Mutating a minibinder against a DUF3168 domain-containing protein

Target, a DUF3168 domain-containing protein: MNSLQAIVDHIELFYNNHLQVKKVGSDFKEQLYNFATKDEKYPIVFVVPVSVTPTENTSEFNFDIYCFDIIQKDRANIITILSDTQQILNDLYVYYMDSNDYNFDVVGVPSFLALNNDLLDYAAGYVMNITLTVNDWTDCAVPLE

Starting binder: SELKLKLKAAKEYFEEFMKEQRIVYKQALRDWKRNNPDSSDEEFNAFDAAARAEEQALLQVAFDELKAVWREAQ

A model of the two together, with the target as the first chain:
């Protein structure tokens, strides 16, 4: 099993089923602008792999996950956007915390940073830094095929 | 053969044990948060690290037993 692909697919499945999220994708951070501007559906979620720490039977992947929504012309909705985007990101953390899944899990508490508009001057949001695990116990020192 | 059936049974046992230990670990995290609602993120992360290490140690012992059965079946 490609552990990175598996956990990214699992995150994307969660957000593809999230009623508030209109578009989800993954790539290096440098592709965020292209992702956000290609098909202007908002709010968006964008998953950026940061690092991996392998152990004997698990892999710990660190991600930066971005969530952005459109700023209204008068900027009246900024606090609502920040609240909503943080909640959209936190929903993933809550999902893993409430899950008993043995394949995919979360480690520790994520952090959240409100984003200035350096990358997208018409949007606001949060980035969540989160560590997720992929269980490799069955991926195998013990083949049973 | 008898060894092939034994190996299948051992693998099934390990998979169920792994599922059971994940339930125990996750419940311990939920119980800790409920019992420590004012704890810092640092305190929670320390508890989580210890609880996760306990889960992994138990799984490692069980997995080593599965590997022993696999080697016998070769």

All structures and binding changes here were predicted by a computational model, and none was measured.

With Met18 to Ala, the binder was predicted to hold the target far less firmly than the starting design did. Met18, on the binder's first helix, had lain against the target's Tyr102 and Trp137, and the mutant had no reliable binding position. Methionine's long, flexible side chain fits well against aromatic rings, and a lone methyl group probably could not reach them. The starting design remained the template, the best design so far.

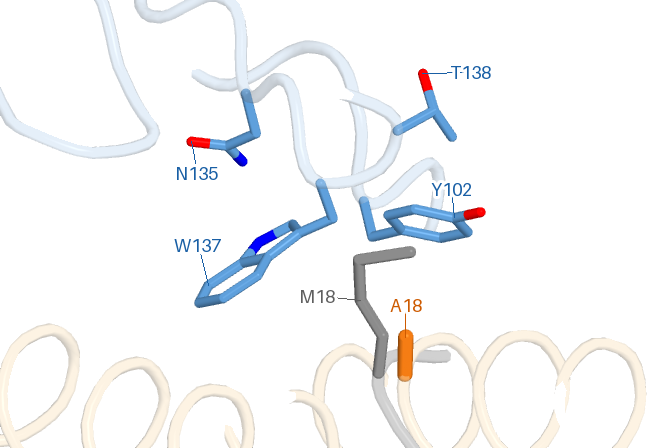
Met18 to Ala near the target's Tyr102 and Trp137, with the old side chain gray, the new one orange and target residues blue. Only one of the repeated predictions is pictured each time, with dashes for its possible hydrogen bonds; a bond that most other predictions lack is treated as absent in the text.

Adding Lys19 to Arg, Arg52 to Pro and Phe63 to Trp together was expected to make binding much weaker. Lys19 had rested on the target's Tyr102, and Phe63 on its Trp137 and Val142. Arg52, on the second helix, had formed a salt bridge with the target's Asp105, hydrogen-bonded to its Val106 backbone and touched its Val107. No convincing complex emerged, and all three mutations were dropped. Proline is a natural suspect, since it removes the charge and disrupts helices, but this trial could not separate the effects.

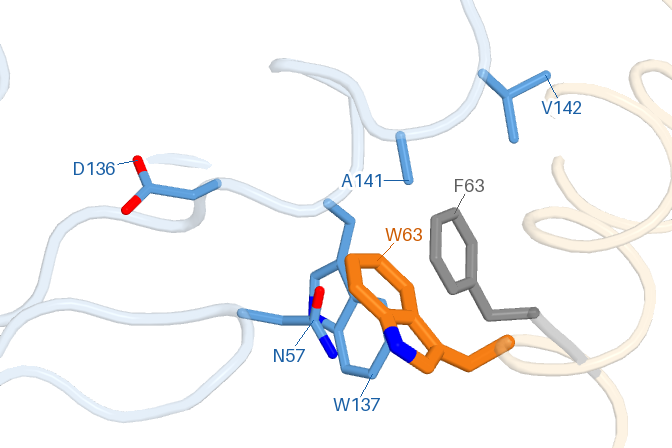
Phe63 to Trp, laid onto the template's pose, near the target's Trp137 and Val142.

What Arg30 to Tyr did, basically, was reduce predicted binding sharply. Arg30, on the first helix, had hydrogen-bonded to Asn100 in a target loop. The mutant could not be placed with confidence, perhaps because a rigid, uncharged ring could not reproduce the reach and bonding of arginine.

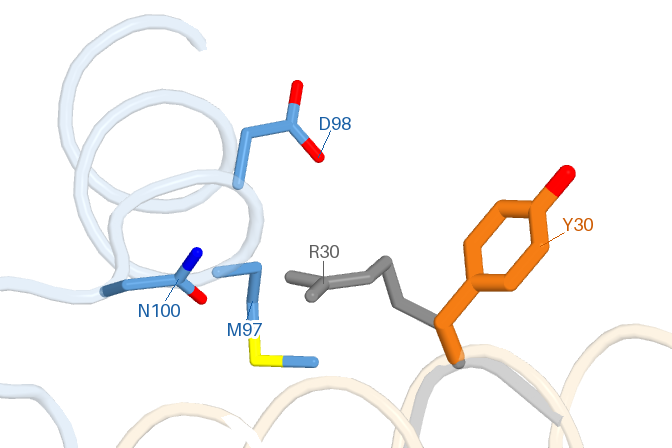
Arg30 to Tyr, laid onto the template's pose, near the target's Met97, Asp98 and Asn100.

With Arg30 to Gln, the modelled hold on the target was much less firm, and the pose was again uncertain. Glutamine can donate hydrogen bonds but is shorter and neutral. Taken with tyrosine, this suggested that polarity alone was not enough here, and that arginine's length or charge mattered. The template kept Arg30.

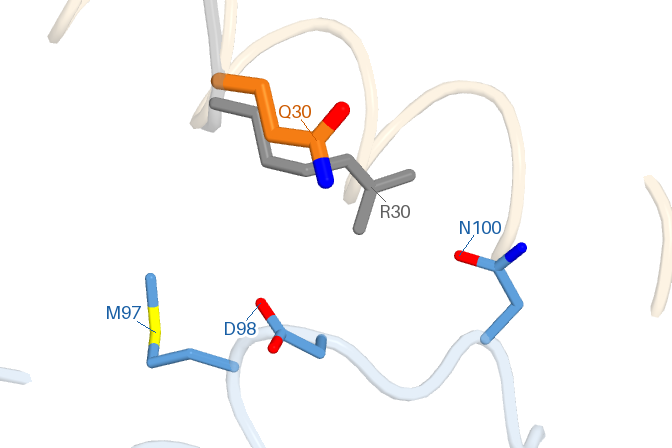
Arg30 to Gln, laid onto the template's pose, near the target's Met97, Asp98 and Asn100.

Adding Lys11 to His made predicted binding far weaker, and it was not kept. Histidine leaned on the target's Leu144 just as lysine had, and the binder's Phe63 gained contact with the target's Cys140. However, the binder's Lys26 stopped packing against the target's Asp105, and Arg30 lost its hydrogen bond to the target's Asn100. These distant changes hinted at a shift in how the binder sat.

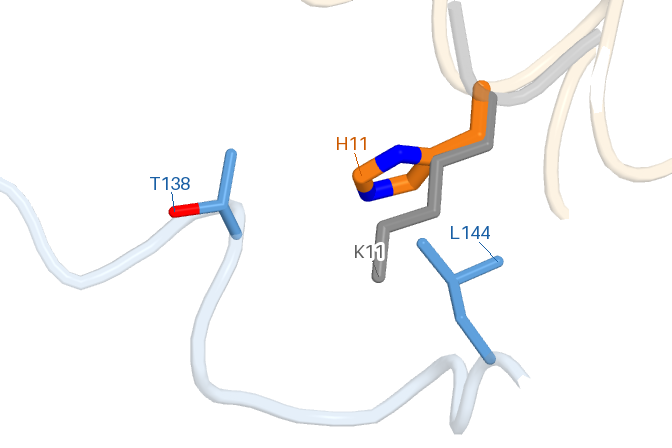
Lys11 to His near the target's Thr138 and Leu144.

The effect of Arg52 to Trp was a large drop in computed binding, with no dependable pose, so arginine stayed. Tryptophan could not replace the salt bridge to the target's Asp105, and its bulk may have fitted poorly against the Val106 backbone. Losing the positive charge was a plausible problem for both this mutant and the earlier proline variant.

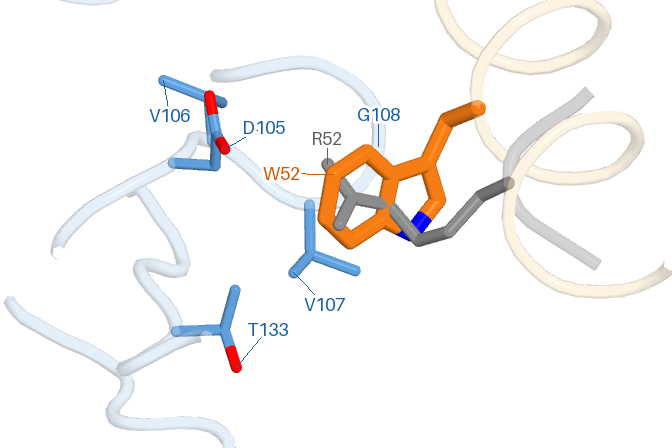
Arg52 to Trp near the target's Asp105, Val106 and Val107.

With Lys8 to Glu, the binder was expected to grip much less firmly. Lys8, early in the first helix, had made no consistent contact, and glutamate only grazed the target's Leu144. The binder's Arg22 exchanged its hydrogen bond to the target's Asp101 backbone for simple packing. Added negative charge might suit this acidic target poorly, but the contacts did not explain so large a loss. The mutation was discarded.

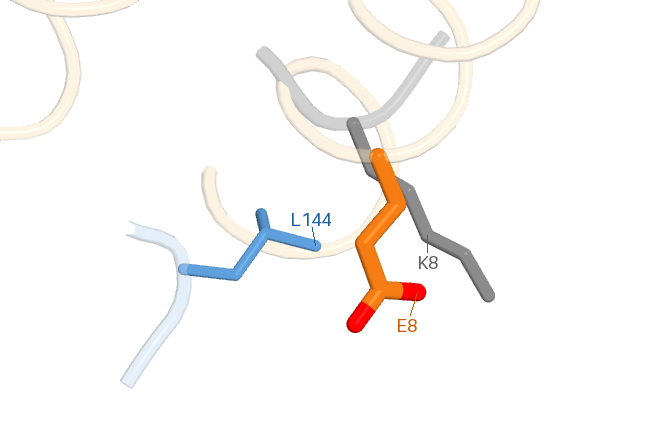
Lys8 to Glu near the target's Leu144.

Adding Lys33 to Tyr weakened modelled binding greatly and left the pose unresolved. Lys33, on the first helix, had only brushed the target's Tyr93 and Met97. A ring might have been too bulky there, though such light contact offered little explanation. Lysine was retained.

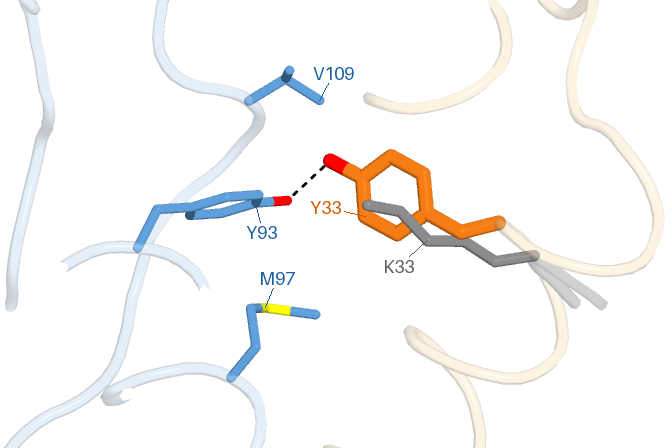
Lys33 to Tyr near the target's Tyr93 and Met97.

What Asp41 to Glu did was cut predicted binding severely, so it too was dropped. Asp41, near the start of the second helix, had sat against the target's Val109, and the mutant found no settled position. Since the charge was unchanged, the extra methylene group presumably spoiled the fit.

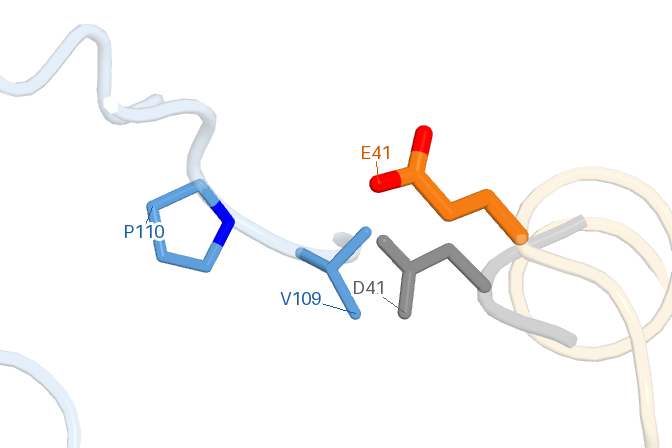
Asp41 to Glu near the target's Val109 and Pro110.

With Trp70 to Leu, the computed hold was far looser, and the template was unchanged. Trp70, near the end of the second helix, had covered the target's Val142 and Pro143. Leucine gave no trustworthy complex despite being hydrophobic, so a flat ring, which can stack against proline, may have mattered more.

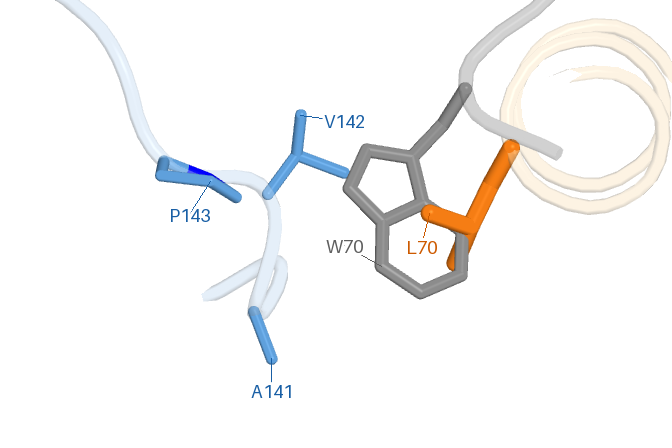
Trp70 to Leu near the target's Val142 and Pro143.

Adding Glu15 to Phe was predicted to make binding much weaker, and it was set aside. Glu15, on the first helix, had just skimmed the target's Thr138, and with phenylalanine the binder's placement became uncertain. A large nonpolar ring may have been unsuited to this polar edge of the interface.

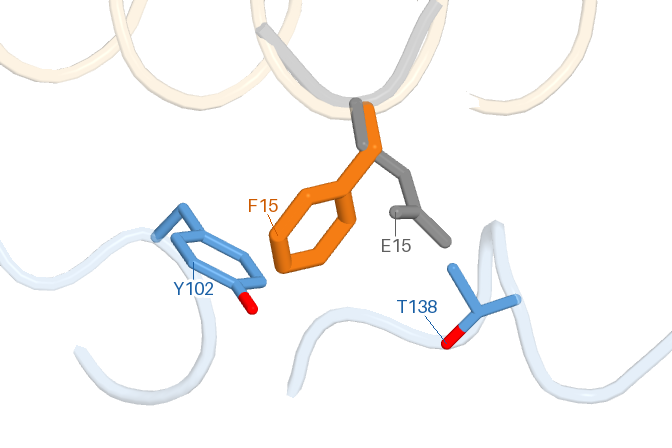
Glu15 to Phe, laid onto the template's pose, near the target's Tyr102 and Thr138.

The result of Arg22 to Leu was a steep fall in expected binding, with no credible pose. Arg22, in the middle of the first helix, had lain along the target's Asn100 and Tyr102, hydrogen-bonded to its Asp101 backbone and paired with its Asp105. Leucine could offer some packing but neither polar interaction, which probably accounted for the loss. Arginine stayed.

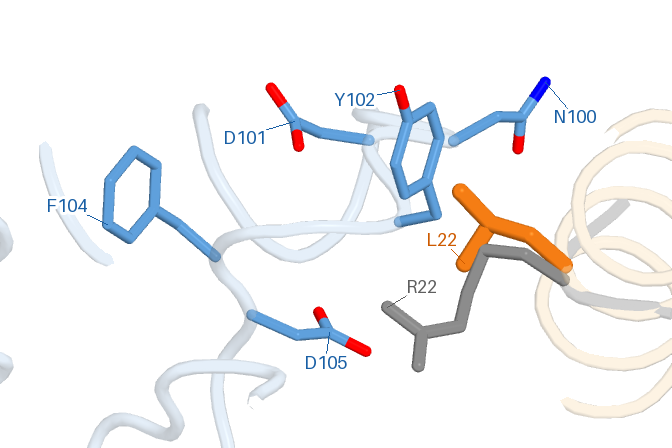
Arg22 to Leu, laid onto the template's pose, near the target's Asn100, Asp101, Tyr102 and Asp105.

With Glu15 to Asp, the binder was modelled as holding far less firmly, again without a clear pose, and glutamate was kept. Charge alone evidently did not suffice. Both aspartate and phenylalanine favor helices less than glutamate does, which may have contributed, but the faint contact with the target's Thr138 explained neither result.

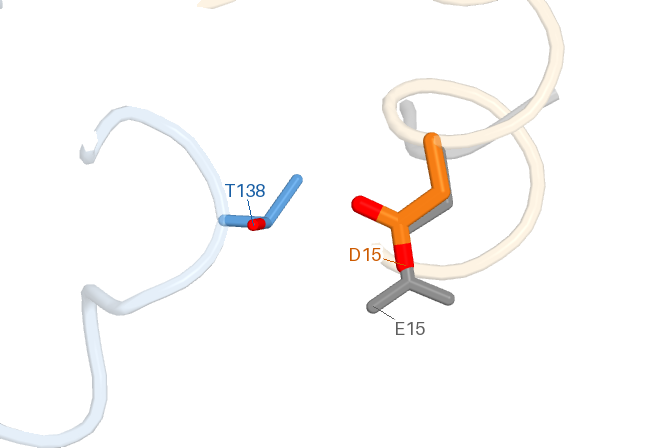
Glu15 to Asp near the target's Thr138.

Adding Asp41 to Asn made computed binding far weaker. Asparagine still touched the target's Val109, but the binder's Lys26 lost its packing on the target's Asp105, and Arg30 its hydrogen bond to the target's Asn100. Glutamate had kept the charge and asparagine the size, so the position seemed to need both, and the template kept aspartate.

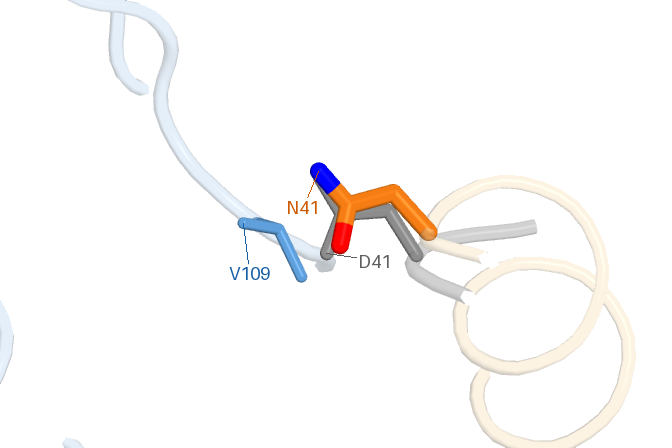
Asp41 to Asn near the target's Val109.

What Trp70 to His did, basically, was boost predicted binding, and this mutant became the template. Histidine kept the contacts with the target's Val142 and Pro143, while the binder's Lys11 came away from the target's Leu144. Alongside the leucine result, this suggested that a flat ring was useful and a smaller, more polar one sufficient. The contacts did not show why it outdid tryptophan.

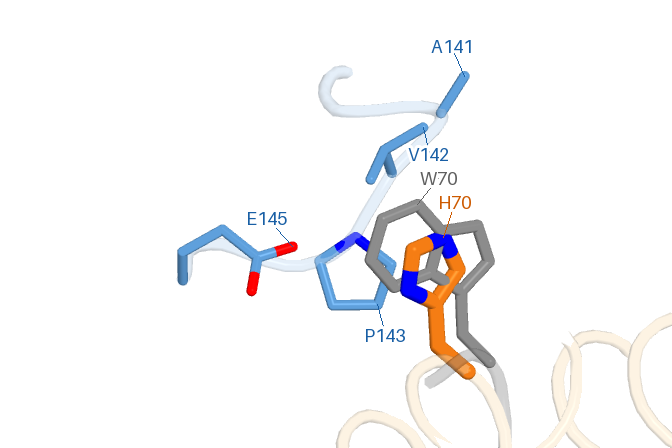
Trp70 to His near the target's Val142, Pro143 and Glu145.

With Leu59 to Val, the binder was expected to hold much less firmly than the new template, and the mutation was dropped. Leu59, on the second helix, had pressed against the target's Trp137, and the mutant could not be positioned reliably. Valine is shorter and less comfortable in a helix, so it probably covered the ring poorly.

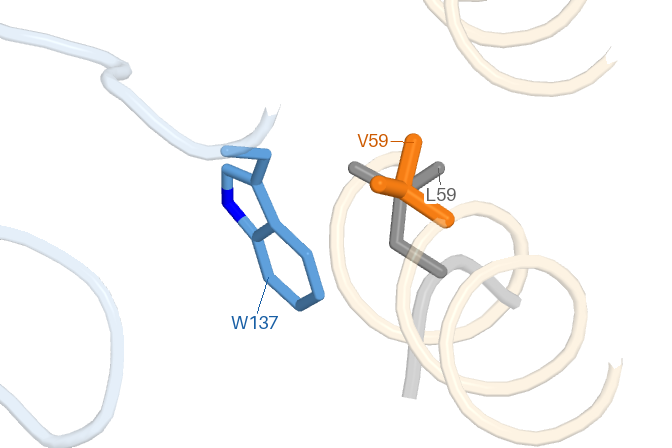
Leu59 to Val near the target's Trp137.

Adding Phe14 to Glu weakened predicted binding greatly and left no well-defined complex, so phenylalanine stayed. Phe14 had met the target's Trp137 from the first helix. Glutamate likely removed that aromatic packing and put a charge into a hydrophobic cluster.

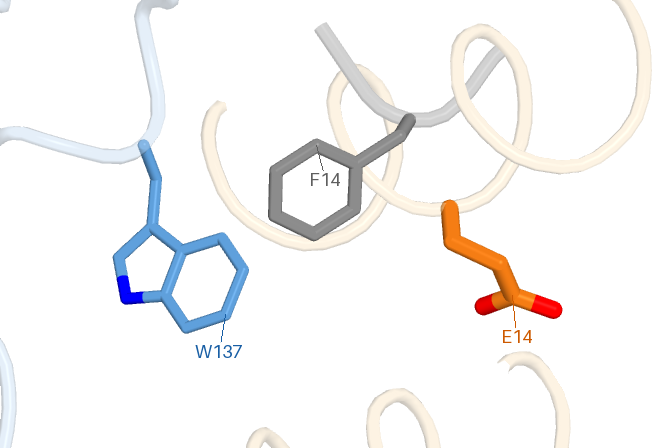
Phe14 to Glu near the target's Trp137.

Together, Tyr25 to Phe, Gln60 to Arg and Leu66 to Val boosted computed binding, and all three joined His70 in the template. Gln60 had rested against the target's Trp137, whereas Arg60 formed a salt bridge with its Glu56, and the binder's Gln56 gained a hydrogen bond to that tryptophan. Tyr25 had grazed the target's Asp105 and Val106, and Phe25 grazed only Asp105. Position 66 had no lasting target contact before or after. The new charge pair was an attractive explanation, but no variant isolated it.

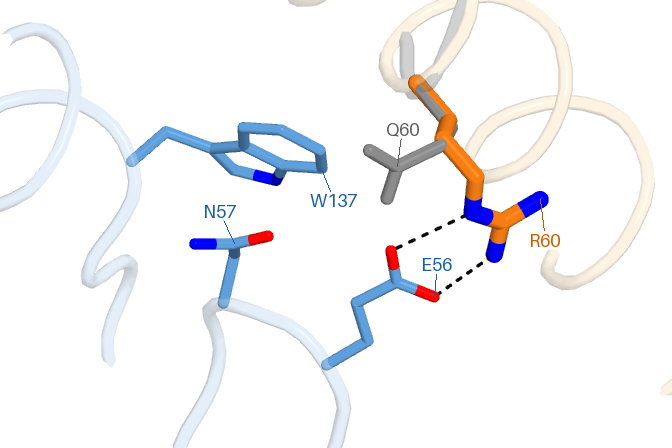
Gln60 to Arg near the target's Glu56, Asn57 and Trp137.

That design, carrying Phe25, Arg60, Val66 and His70, was the best overall, with a confidently modelled interface and far better predicted binding than the start.

Final binder: SELKLKLKAAKEYFEEFMKEQRIVFKQALRDWKRNNPDSSDEEFNAFDAAARAEEQALLRVAFDEVKAVHREAQ

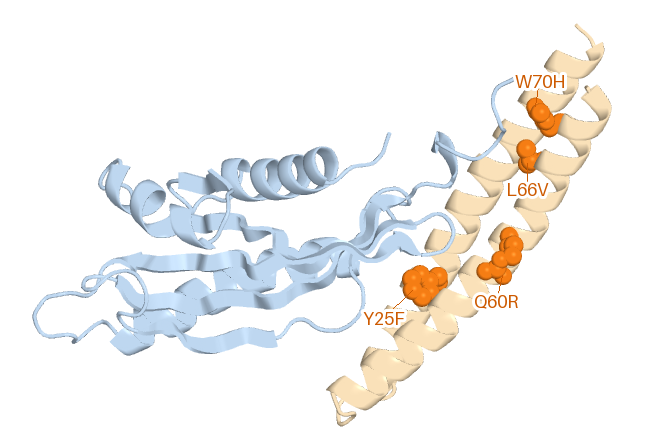
The final complex, with the target pale blue, the binder pale orange and the side chains that differ from the start as orange spheres.

The predictions favored a binder that covered the target's Trp137 and Tyr102 with substantial hydrophobic side chains, here Phe14, Met18, Leu59 and Phe63, though Phe63 was never tested alone. They also favored long, positive side chains along the target's stretch from Asn100 to Asp105. The binder's Arg22, Arg52 and untested Lys26 paired with Asp105, and Arg30 reached Asn100. Arg60 opposite the target's Glu56 fitted the same theme, with less direct evidence.

Toward the edges, the predictions preferred a short acidic residue at binder position 41, beside the target's Val109, and a flat ring at position 70, best as histidine, beside its Val142. They argued against shrinking or charging the hydrophobic cluster and against replacing the arginines at 22, 30 and 52. Even lightly engaged binder residues such as Lys8, Lys11, Glu15 and Lys33 did better than the substitutes tried, so sparse contact was no sign that a position was free to change.